User: What is the target?

Reply: It is a CHAP domain-containing protein from Enterobacterales, possibly just one domain of it. The site spans strands near its C-terminus and neighbouring loops and helix. All structures and binding effects here are computed, not measured.

User: These are the sequences, each numbered sequentially, without antibody numbering.

Target: MAWDKHKAVEYARIHAGNSSQKRCAHFVSEAIRHGGAHIHNTPHAKDMASNLYAAGFRPVFGEPREGDIAVIQPIAGHPSGHTSIYDGHGTWYSDFKQYSMYPGAAWRNARPAYQLYRQD

Starting nanobody: QVQLVESGGGLVRTGGSLRLSCAASGSGFVMNQAKWYRQAPGLQREWIATIDVLGGTDYASSVEGRFTGSRENEETVYLYLNNLEPEDTAVYYCEVYSFLEGRFYWGQGTQVTVSS

Backbone model:
């Protein structure tokens, strides 16, 4: 029943762009499917949690690990929220490469709620 | 179906203390990050504290050192108000984002009144 988180992270690393294309939910869902988990699409990151549950992911707390999926609540100017997959080594991938879970200054200033999801 | 309820407000003298609580009720709701705001008469709502899912806290400078947030469990957080001053008089609100429902929840607020 396990998925291959390494394959998902490798897909994300290879395909992430240099900047946001405003499709992080679709991108992260594709990476998850590349790891072998069956997840449905959603247009908005803020709505990812139910799809993650259906695909076998569960919320976790504490230090992030390879293959963890972050879902971040909406903030002003970003009504869809944000989502990314963690590589285990400090890099997060959405439709673009991020060097922190919060992808930019607006997110770091707002410090919005987030939830990590994991499947073994 | 999900409701947030703030409570614990009241009338207190300058220098006094109160414990506010924000509790979720409803099936299956898990409170992630909770944010505390307050609104004094004639002013806009002011963010004052954040309590994250692991119990970590962050505070506005106006209350840092006097207010302490804590998490009891996945349904309840507290805000301890110490060394209260008349300018702390406000309605205190709790905001929580539901990741499963993809939307924000707010409570009705609890009144704190600090007399001199």

Substitutions are always in the nanobody, and the residues they contact are the target's. In CDR3, Tyr97 touches Gln73 and Pro74, Phe99 rests on Val71, Ile72 and Ala113 to Gln115, and Gly102 grazes Lys46 and Asp47. Is binding impaired by Tyr97 to Glu, Phe99 to Leu and Gly102 to Gln?

Reply: Yes, severely, in the prediction. This candidate has no reliable placement, perhaps because losing both rings removes too much contact surface. The starting design remains the parent sequence, the best so far.

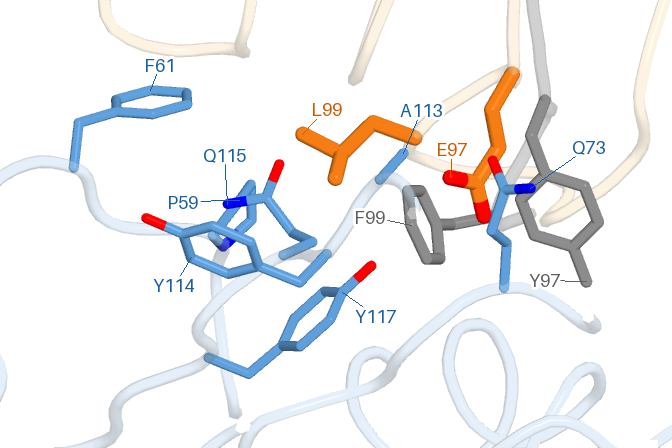
Phe99 to Leu and Tyr97 to Glu on the parent's pose near target Gln73 and Gln115, with old side chains gray, new ones orange and target residues blue. Only one of the repeated predictions is pictured each time, with dashes for its possible hydrogen bonds; only those that persist from model to model count as bonds in the text.

User: In CDR1, Asn32 hydrogen-bonds to target Gln115 and the Tyr114 backbone, and Gln33 to the Arg111 and Ala113 backbone. CDR2's Asp58 forms a salt bridge with Arg111. Would Asn32 to Ile, Gln33 to Met, Asp58 to Tyr and Phe99 to His bind better or worse?

Reply: Far worse, as predicted, with no dependable pose. Ile and Met cannot reproduce the amides' hydrogen bonds, which may contribute.

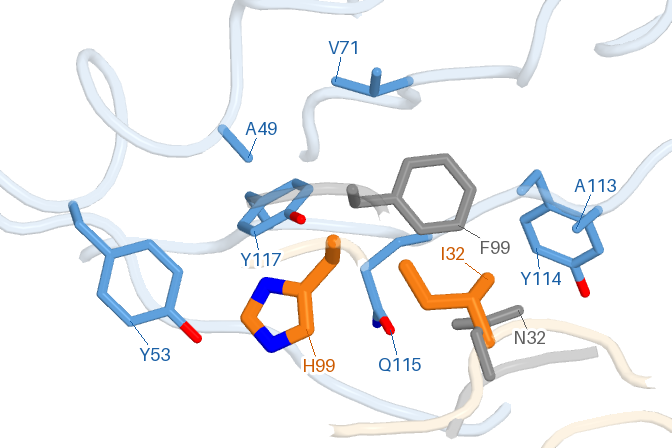
Phe99 to His and Asn32 to Ile on the parent's pose near target Val71, Tyr114 and Gln115.

User: CDR2's Val53 leans on target Phe61. Could you help me understand how Val53 to Thr, Tyr97 to Phe and Gly102 to His affect recognition?

Reply: Predicted recognition suffers, so the parent stays. The pose is uncertain, and no contacts explain the loss.

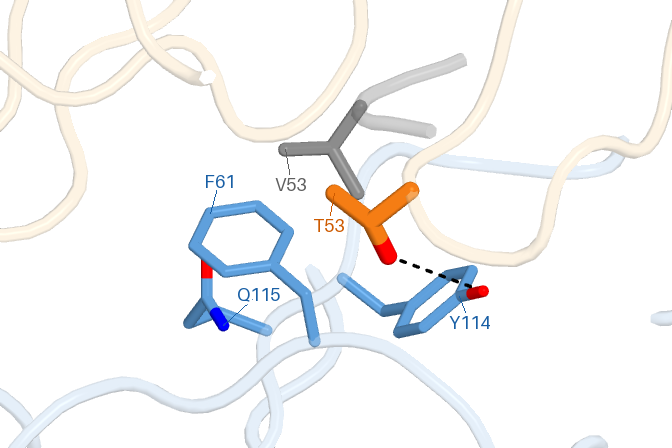
Val53 to Thr near target Phe61, Tyr114 and Gln115.

User: Glu101 has no stable partner. Is binding impaired by Glu101 to Ala, together with Asn32 to Ser, Val53 to Ser and Asp58 to Trp at the Gln115, Phe61 and Arg111 contacts?

Reply: Not at all; predicted binding is greatly enhanced, and this becomes the parent sequence. Ser32 keeps a hydrogen bond to target Gln115, Ser53 still meets Phe61, and Trp58 lies against Arg111, as aromatic rings often do with arginine. Ala101 stays unengaged. The binder's Asp52 and Leu54 now reach Tyr114, although a few contacts elsewhere lapse. Smaller side chains may let CDR2 settle closer, but no substitution can be credited alone.

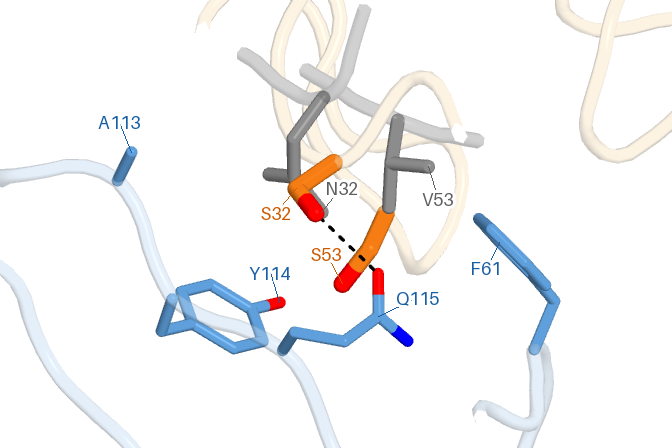
Asn32 to Ser and Val53 to Ser near target Phe61, Tyr114 and Gln115.

User: Now Leu54 touches target Gly62 and Tyr114, Phe99 covers Val71 to Gln73 and Ala113 to Gln115, and Phe104 brushes Gln73. Would Leu54 to Asn, Phe99 to Gln and Phe104 to Tyr bind better or worse?

Reply: Better, by prediction, so all are carried into the new parent sequence. Asn54 hydrogen-bonds to target Tyr114 through both backbone and side chain. Gln99 fits among Ala49, Val71, Gln115 and Tyr117, bonding to Tyr117 and the Val71 backbone. Tyr104 makes no lasting contact. The binder's Ser53 shifts from Phe61 to Tyr114 and bonds to Gln115, while Tyr97 bonds to Gln73. The amides probably satisfy polar groups that hydrocarbon side chains could only cover.

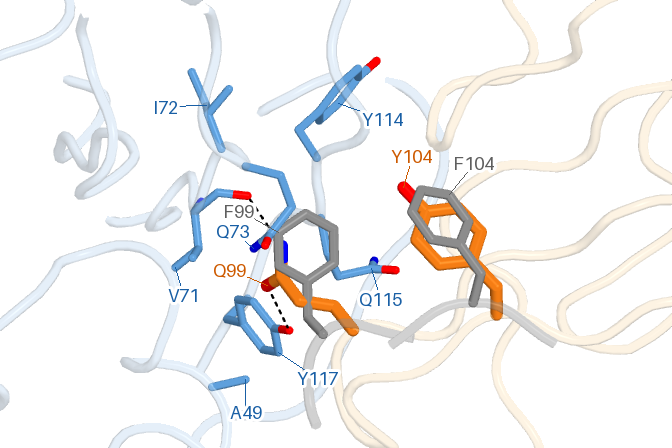
Phe99 to Gln and Phe104 to Tyr near target Val71, Gln73 and Tyr117.

User: Gln99 holds those bonds, while Gly102 and Arg103 have no regular partners. What do Gln99 to Phe, Gly102 to Asn and Arg103 to Lys do to recognition?

Reply: Modelled recognition suffers badly, and the parent stays. Phe99 regains its earlier contacts but cannot make the glutamine's hydrogen bonds. Asn102 bonds to target Asp47, and Lys103 stays free. The binder's Asp52 also loses its bond to Tyr114, and Leu100 leaves Ala49 and Pro59. Those losses seem to outweigh the added bond.

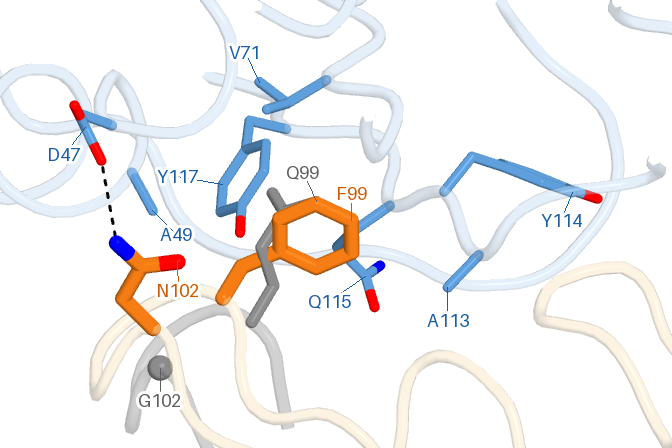
Gln99 to Phe and Gly102 to Asn near target Asp47, Val71 and Tyr117.

User: Val30 touches target Pro59 and Phe61, Asp52 bonds to Tyr114, Ser53 to Gln115, and Tyr97 to Gln73. Is binding impaired by Val30 to Ile, Asp52 to Leu, Ser53 to Arg and Tyr97 to Ile?

Reply: Yes, heavily, in the model, and no convincing pose emerges. Leu and Ile cannot supply side-chain hydrogen bonds, and Arg may crowd the space serine fills.

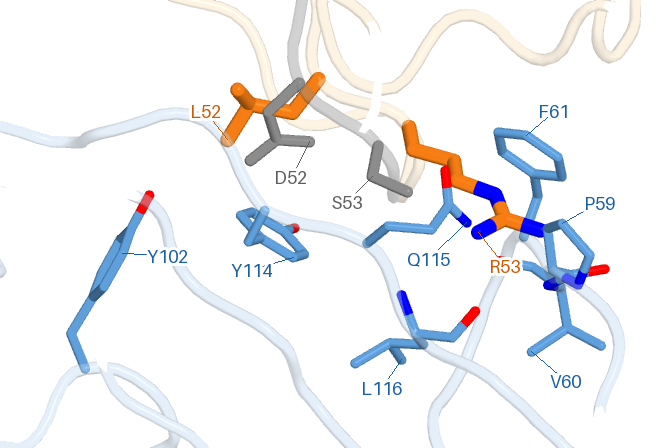
Ser53 to Arg and Asp52 to Leu on the parent's pose near target Phe61, Tyr114 and Gln115.

User: Ser32 also bonds to target Gln115, and Leu100 nestles among Ala49, Tyr53, Pro59 and Tyr117. Would Ser32 to Gly, Ser53 to Arg, Tyr97 to His and Leu100 to Val bind better or worse?

Reply: Much worse, by prediction, with the placement unresolved. Both hydroxyls facing Gln115 disappear, and Val may be too short for leucine's hydrophobic patch.

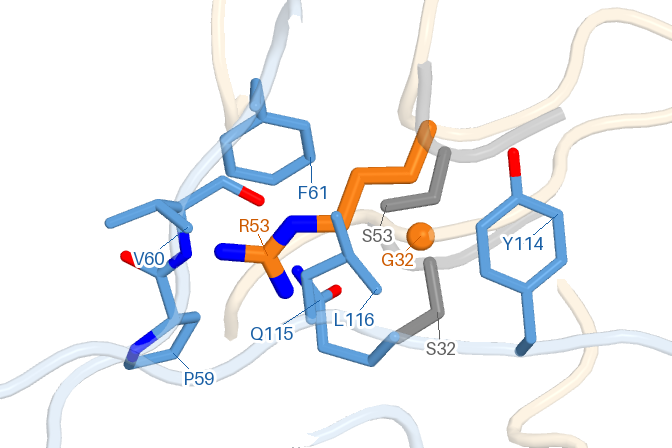
Ser53 to Arg and Ser32 to Gly on the parent's pose near target Tyr114 and Gln115.

User: Gln33 rests against target Ala113, near the Val30 and Ser32 contacts. How do Val30 to Thr, Ser32 to Ala and Gln33 to Leu affect recognition?

Reply: Predicted recognition suffers greatly, and the nanobody docks differently. Leu33 meets target His89, Ala32 just grazes it, and Thr30 has no consistent partner. CDR1 may therefore help set the parent's orientation.

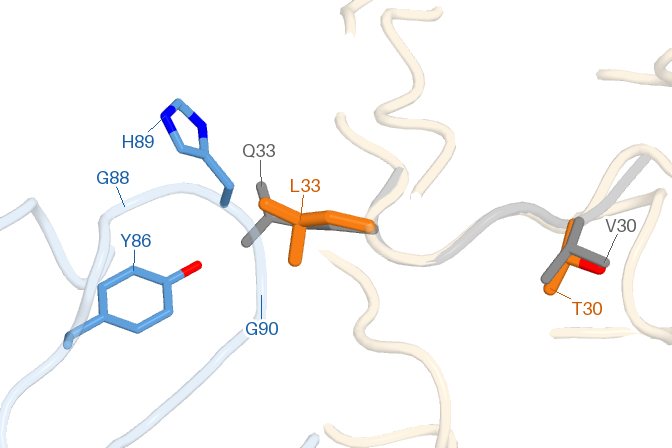
Gln33 to Leu and Val30 to Thr, with the parent overlaid on the variant's pose, near target Tyr86 and His89.

User: Is binding impaired by Ser32 to Gly, Ser53 to Lys, Tyr97 to Gly and Leu100 to Ser, at the contacts with target Gln115, Gln73 and the hydrophobic patch?

Reply: Yes, the predicted loss is large, with no trustworthy pose. Removing the ring and shrinking the leucine probably strips away much of CDR3's grip.

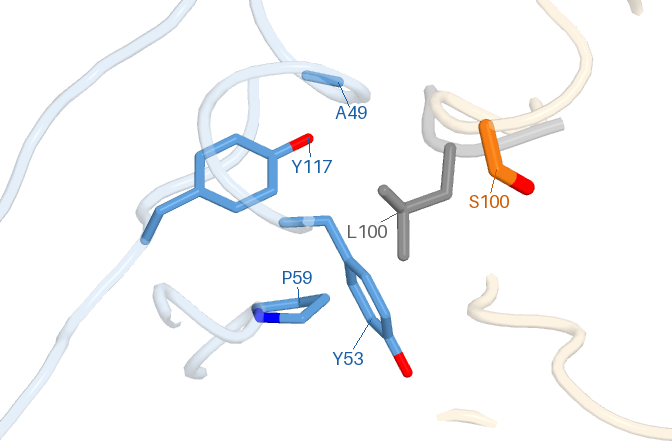
Leu100 to Ser on the parent's pose near target Ala49, Tyr53, Pro59 and Tyr117.

User: Ser53 and Asn54 both sit against target Tyr114. Would Ser53 to Pro, Asn54 to Asp, Tyr97 to Ile and Leu100 to Ser bind better or worse?

Reply: Far worse, the prediction says, and the pose is unclear. Proline restricts the backbone and Asp lacks the amide's donor group, either of which could upset CDR2's bonding.

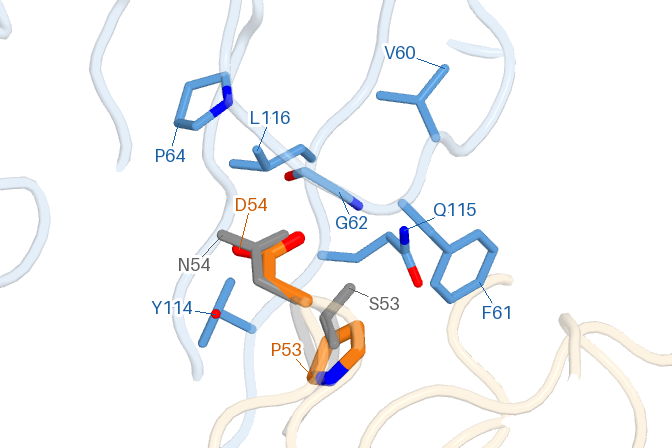
Ser53 to Pro and Asn54 to Asp on the parent's pose near target Phe61, Tyr114 and Gln115.

User: How does recognition respond to Ser32 to Leu, Asp52 to Asn and Ser53 to Asp, at target Tyr114 and Gln115, plus Leu100 to Asn at the hydrophobic patch?

Reply: It suffers sharply in the model, and the binder adopts another pose. Leu32 lies against target Tyr99, which Asn52 and Asp53 only skim, and Asn100 finds no stable partner. Polar groups alone seem insufficient; their shape and charge probably matter.

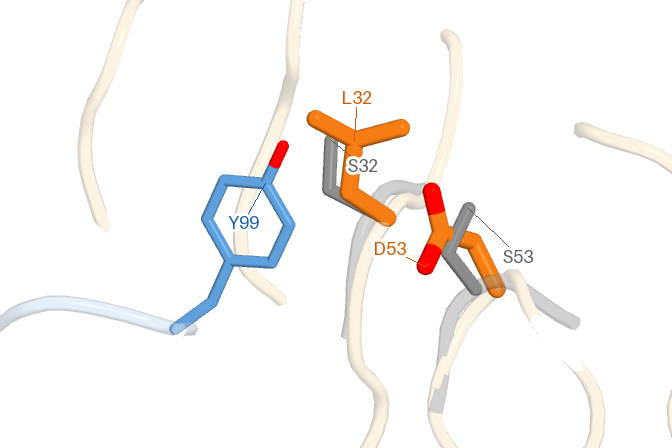
Ser53 to Asp and Ser32 to Leu, with the parent overlaid on the variant's pose, near target Tyr99.

User: Is binding impaired by Asp52 to Glu and Asn54 to Lys, both at target Tyr114, with Tyr97 to Arg at Gln73 and Gln99 to Pro at Val71 and Tyr117?

Reply: Yes, predicted binding falls steeply, without a credible pose. Longer side chains may overshoot Tyr114, and proline cannot make glutamine's bonds.

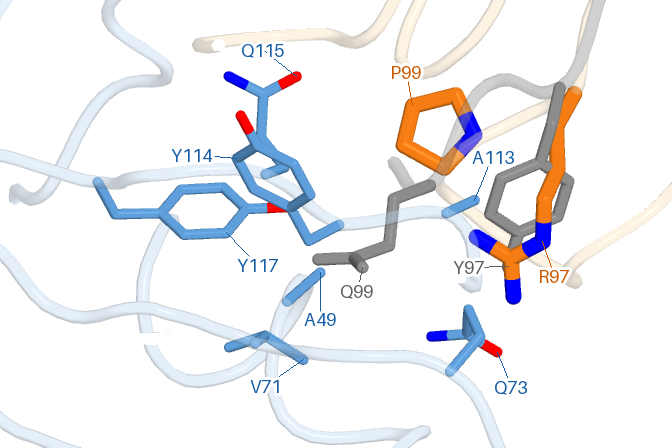
Gln99 to Pro and Tyr97 to Arg on the parent's pose near target Val71, Gln73 and Tyr117.

User: Trp58 lies against target Arg111. Would Ser32 to Asn, Trp58 to Asp, Gln99 to Phe and Leu100 to Ala bind better or worse?

Reply: Far worse than the parent, as computed, with no secure placement. Asp58 could in principle restore the salt bridge, but that evidently does not rescue this combination.

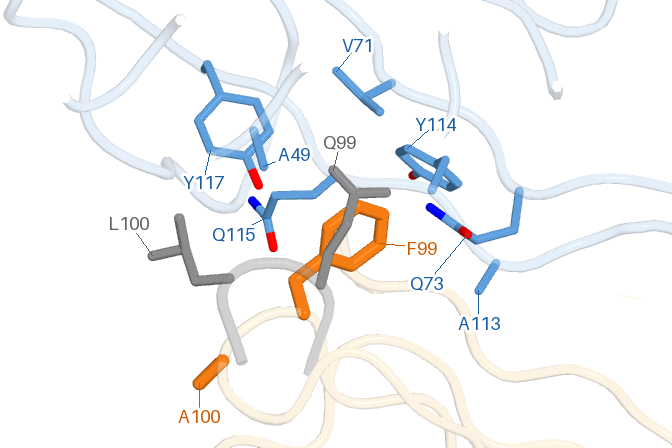
Gln99 to Phe and Leu100 to Ala near target Ala49, Val71 and Tyr117.

User: Ser53 and Tyr97 bond through their hydroxyls to target Gln115 and Gln73. What do Ser53 to Leu, Tyr97 to Phe and Leu100 to Pro mean for recognition?

Reply: It is predicted to suffer badly, and no pose is well supported. Both hydroxyls go, and proline may distort CDR3.

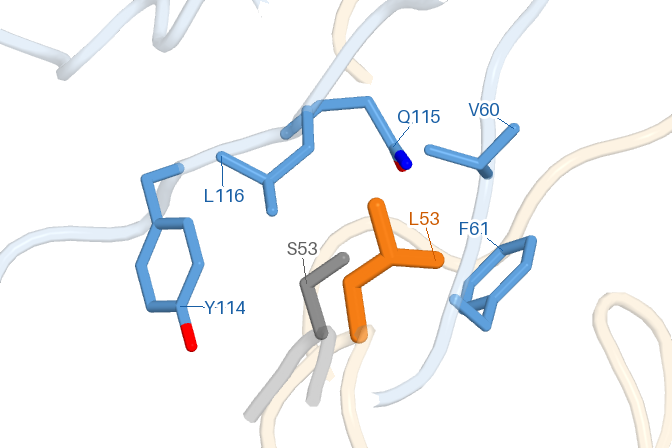
Ser53 to Leu on the parent's pose near target Phe61, Tyr114 and Gln115.

User: Is binding impaired by Ser53 to Val, Tyr97 to Arg and Gln99 to Leu, which replace partners of target Gln115, Gln73 and Tyr117?

Reply: Yes, strongly, by prediction, leaving the pose undetermined. Val and Leu roughly keep the bulk but lack hydrogen-bonding groups, a plausible cause.

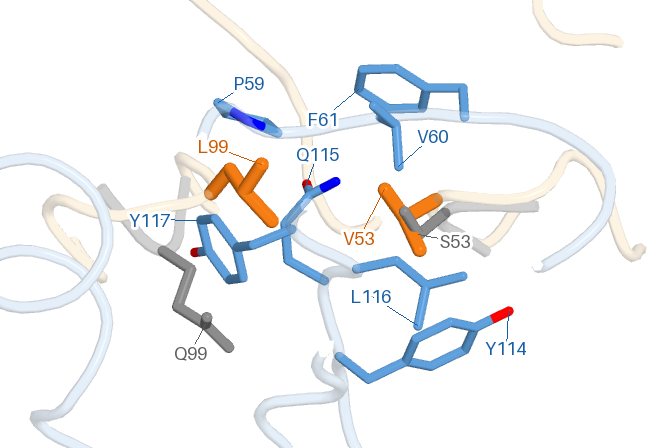
Gln99 to Leu and Ser53 to Val on the parent's pose near target Phe61, Gln115 and Tyr117.

User: Would Ser32 to Leu, Asp52 to Ala, Ser53 to Tyr and Asn54 to Asp, all facing target Tyr114 or Gln115, bind better or worse?

Reply: Much worse, in the model, with no reliable docking. Replacing this whole polar cluster probably dismantles its hydrogen-bond network.

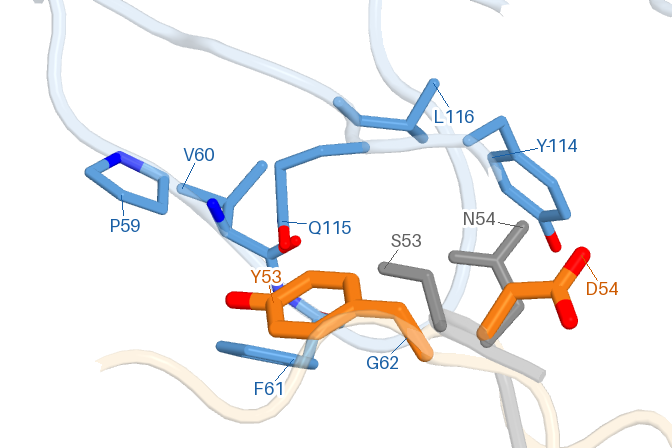
Ser53 to Tyr and Asn54 to Asp on the parent's pose near target Phe61, Tyr114 and Gln115.

User: Could you explain how recognition changes with Asp52 to Leu and Asn54 to Ser, at target Tyr114, and Tyr97 to Arg, at Gln73?

Reply: Predicted recognition drops greatly, and the pose is uncertain. Leu loses the carboxylate, Ser may fall short of Tyr114, and Arg lacks tyrosine's ring.

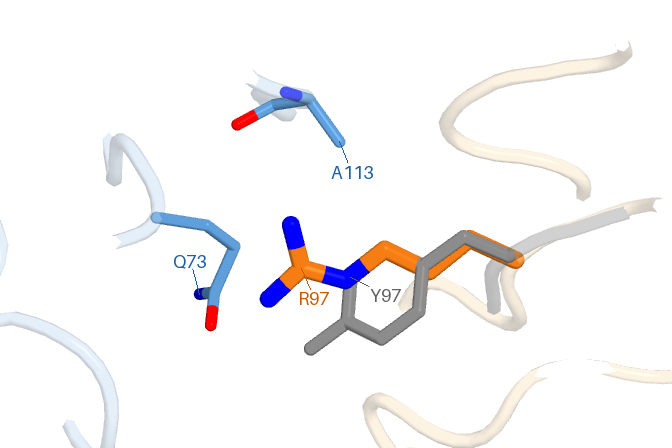
Tyr97 to Arg on the parent's pose near target Gln73 and Ala113.

User: Which design is best overall?

Reply: It is the candidate carrying Asn32 to Ser, Val53 to Ser, Leu54 to Asn, Asp58 to Trp, Phe99 to Gln, Glu101 to Ala and Phe104 to Tyr. Its predicted binding is far better than the starting design's, though the modelled interface is only moderately certain.

Final nanobody: QVQLVESGGGLVRTGGSLRLSCAASGSGFVMSQAKWYRQAPGLQREWIATIDSNGGTWYASSVEGRFTGSRENEETVYLYLNNLEPEDTAVYYCEVYSQLAGRYYWGQGTQVTVSS

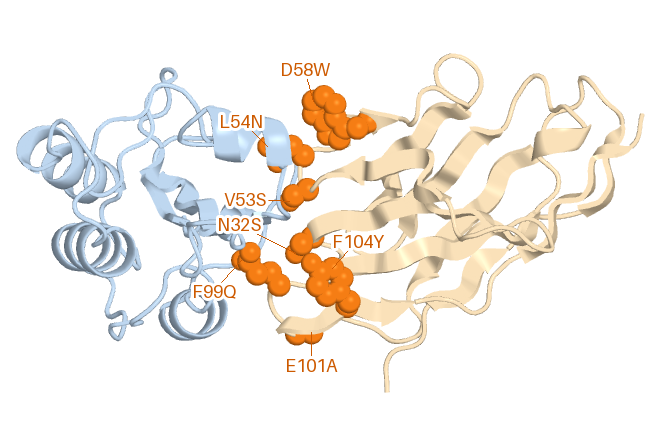
The whole final complex, with the target pale blue, the binder pale orange and side chains that differ from the start as orange spheres.

User: What does this target want from a binder?

Reply: The predictions favor compact polar side chains around target Tyr114 and Gln115, supplied by the binder's Ser32, Asp52, Ser53 and Asn54. In CDR3, they favor Gln99 bonding to Tyr117 and the Val71 backbone, Tyr97 offering a ring and a hydrogen bond to Gln73, and Leu100 filling the patch formed by Ala49, Tyr53, Pro59 and Tyr117. Around these, the binder's Trp58 covers Arg111, Gln33 meets Ala113, and Val30 joins framework Arg71 and Glu74 against Phe61.

Substitutions always came in groups, so individual preferences remain inferences. Still, the predictions argue against bulky or charged residues at binder position 53, hydrophobic ones at 32, 52 or 99, replacing Tyr97, and shortening Leu100 or making it polar.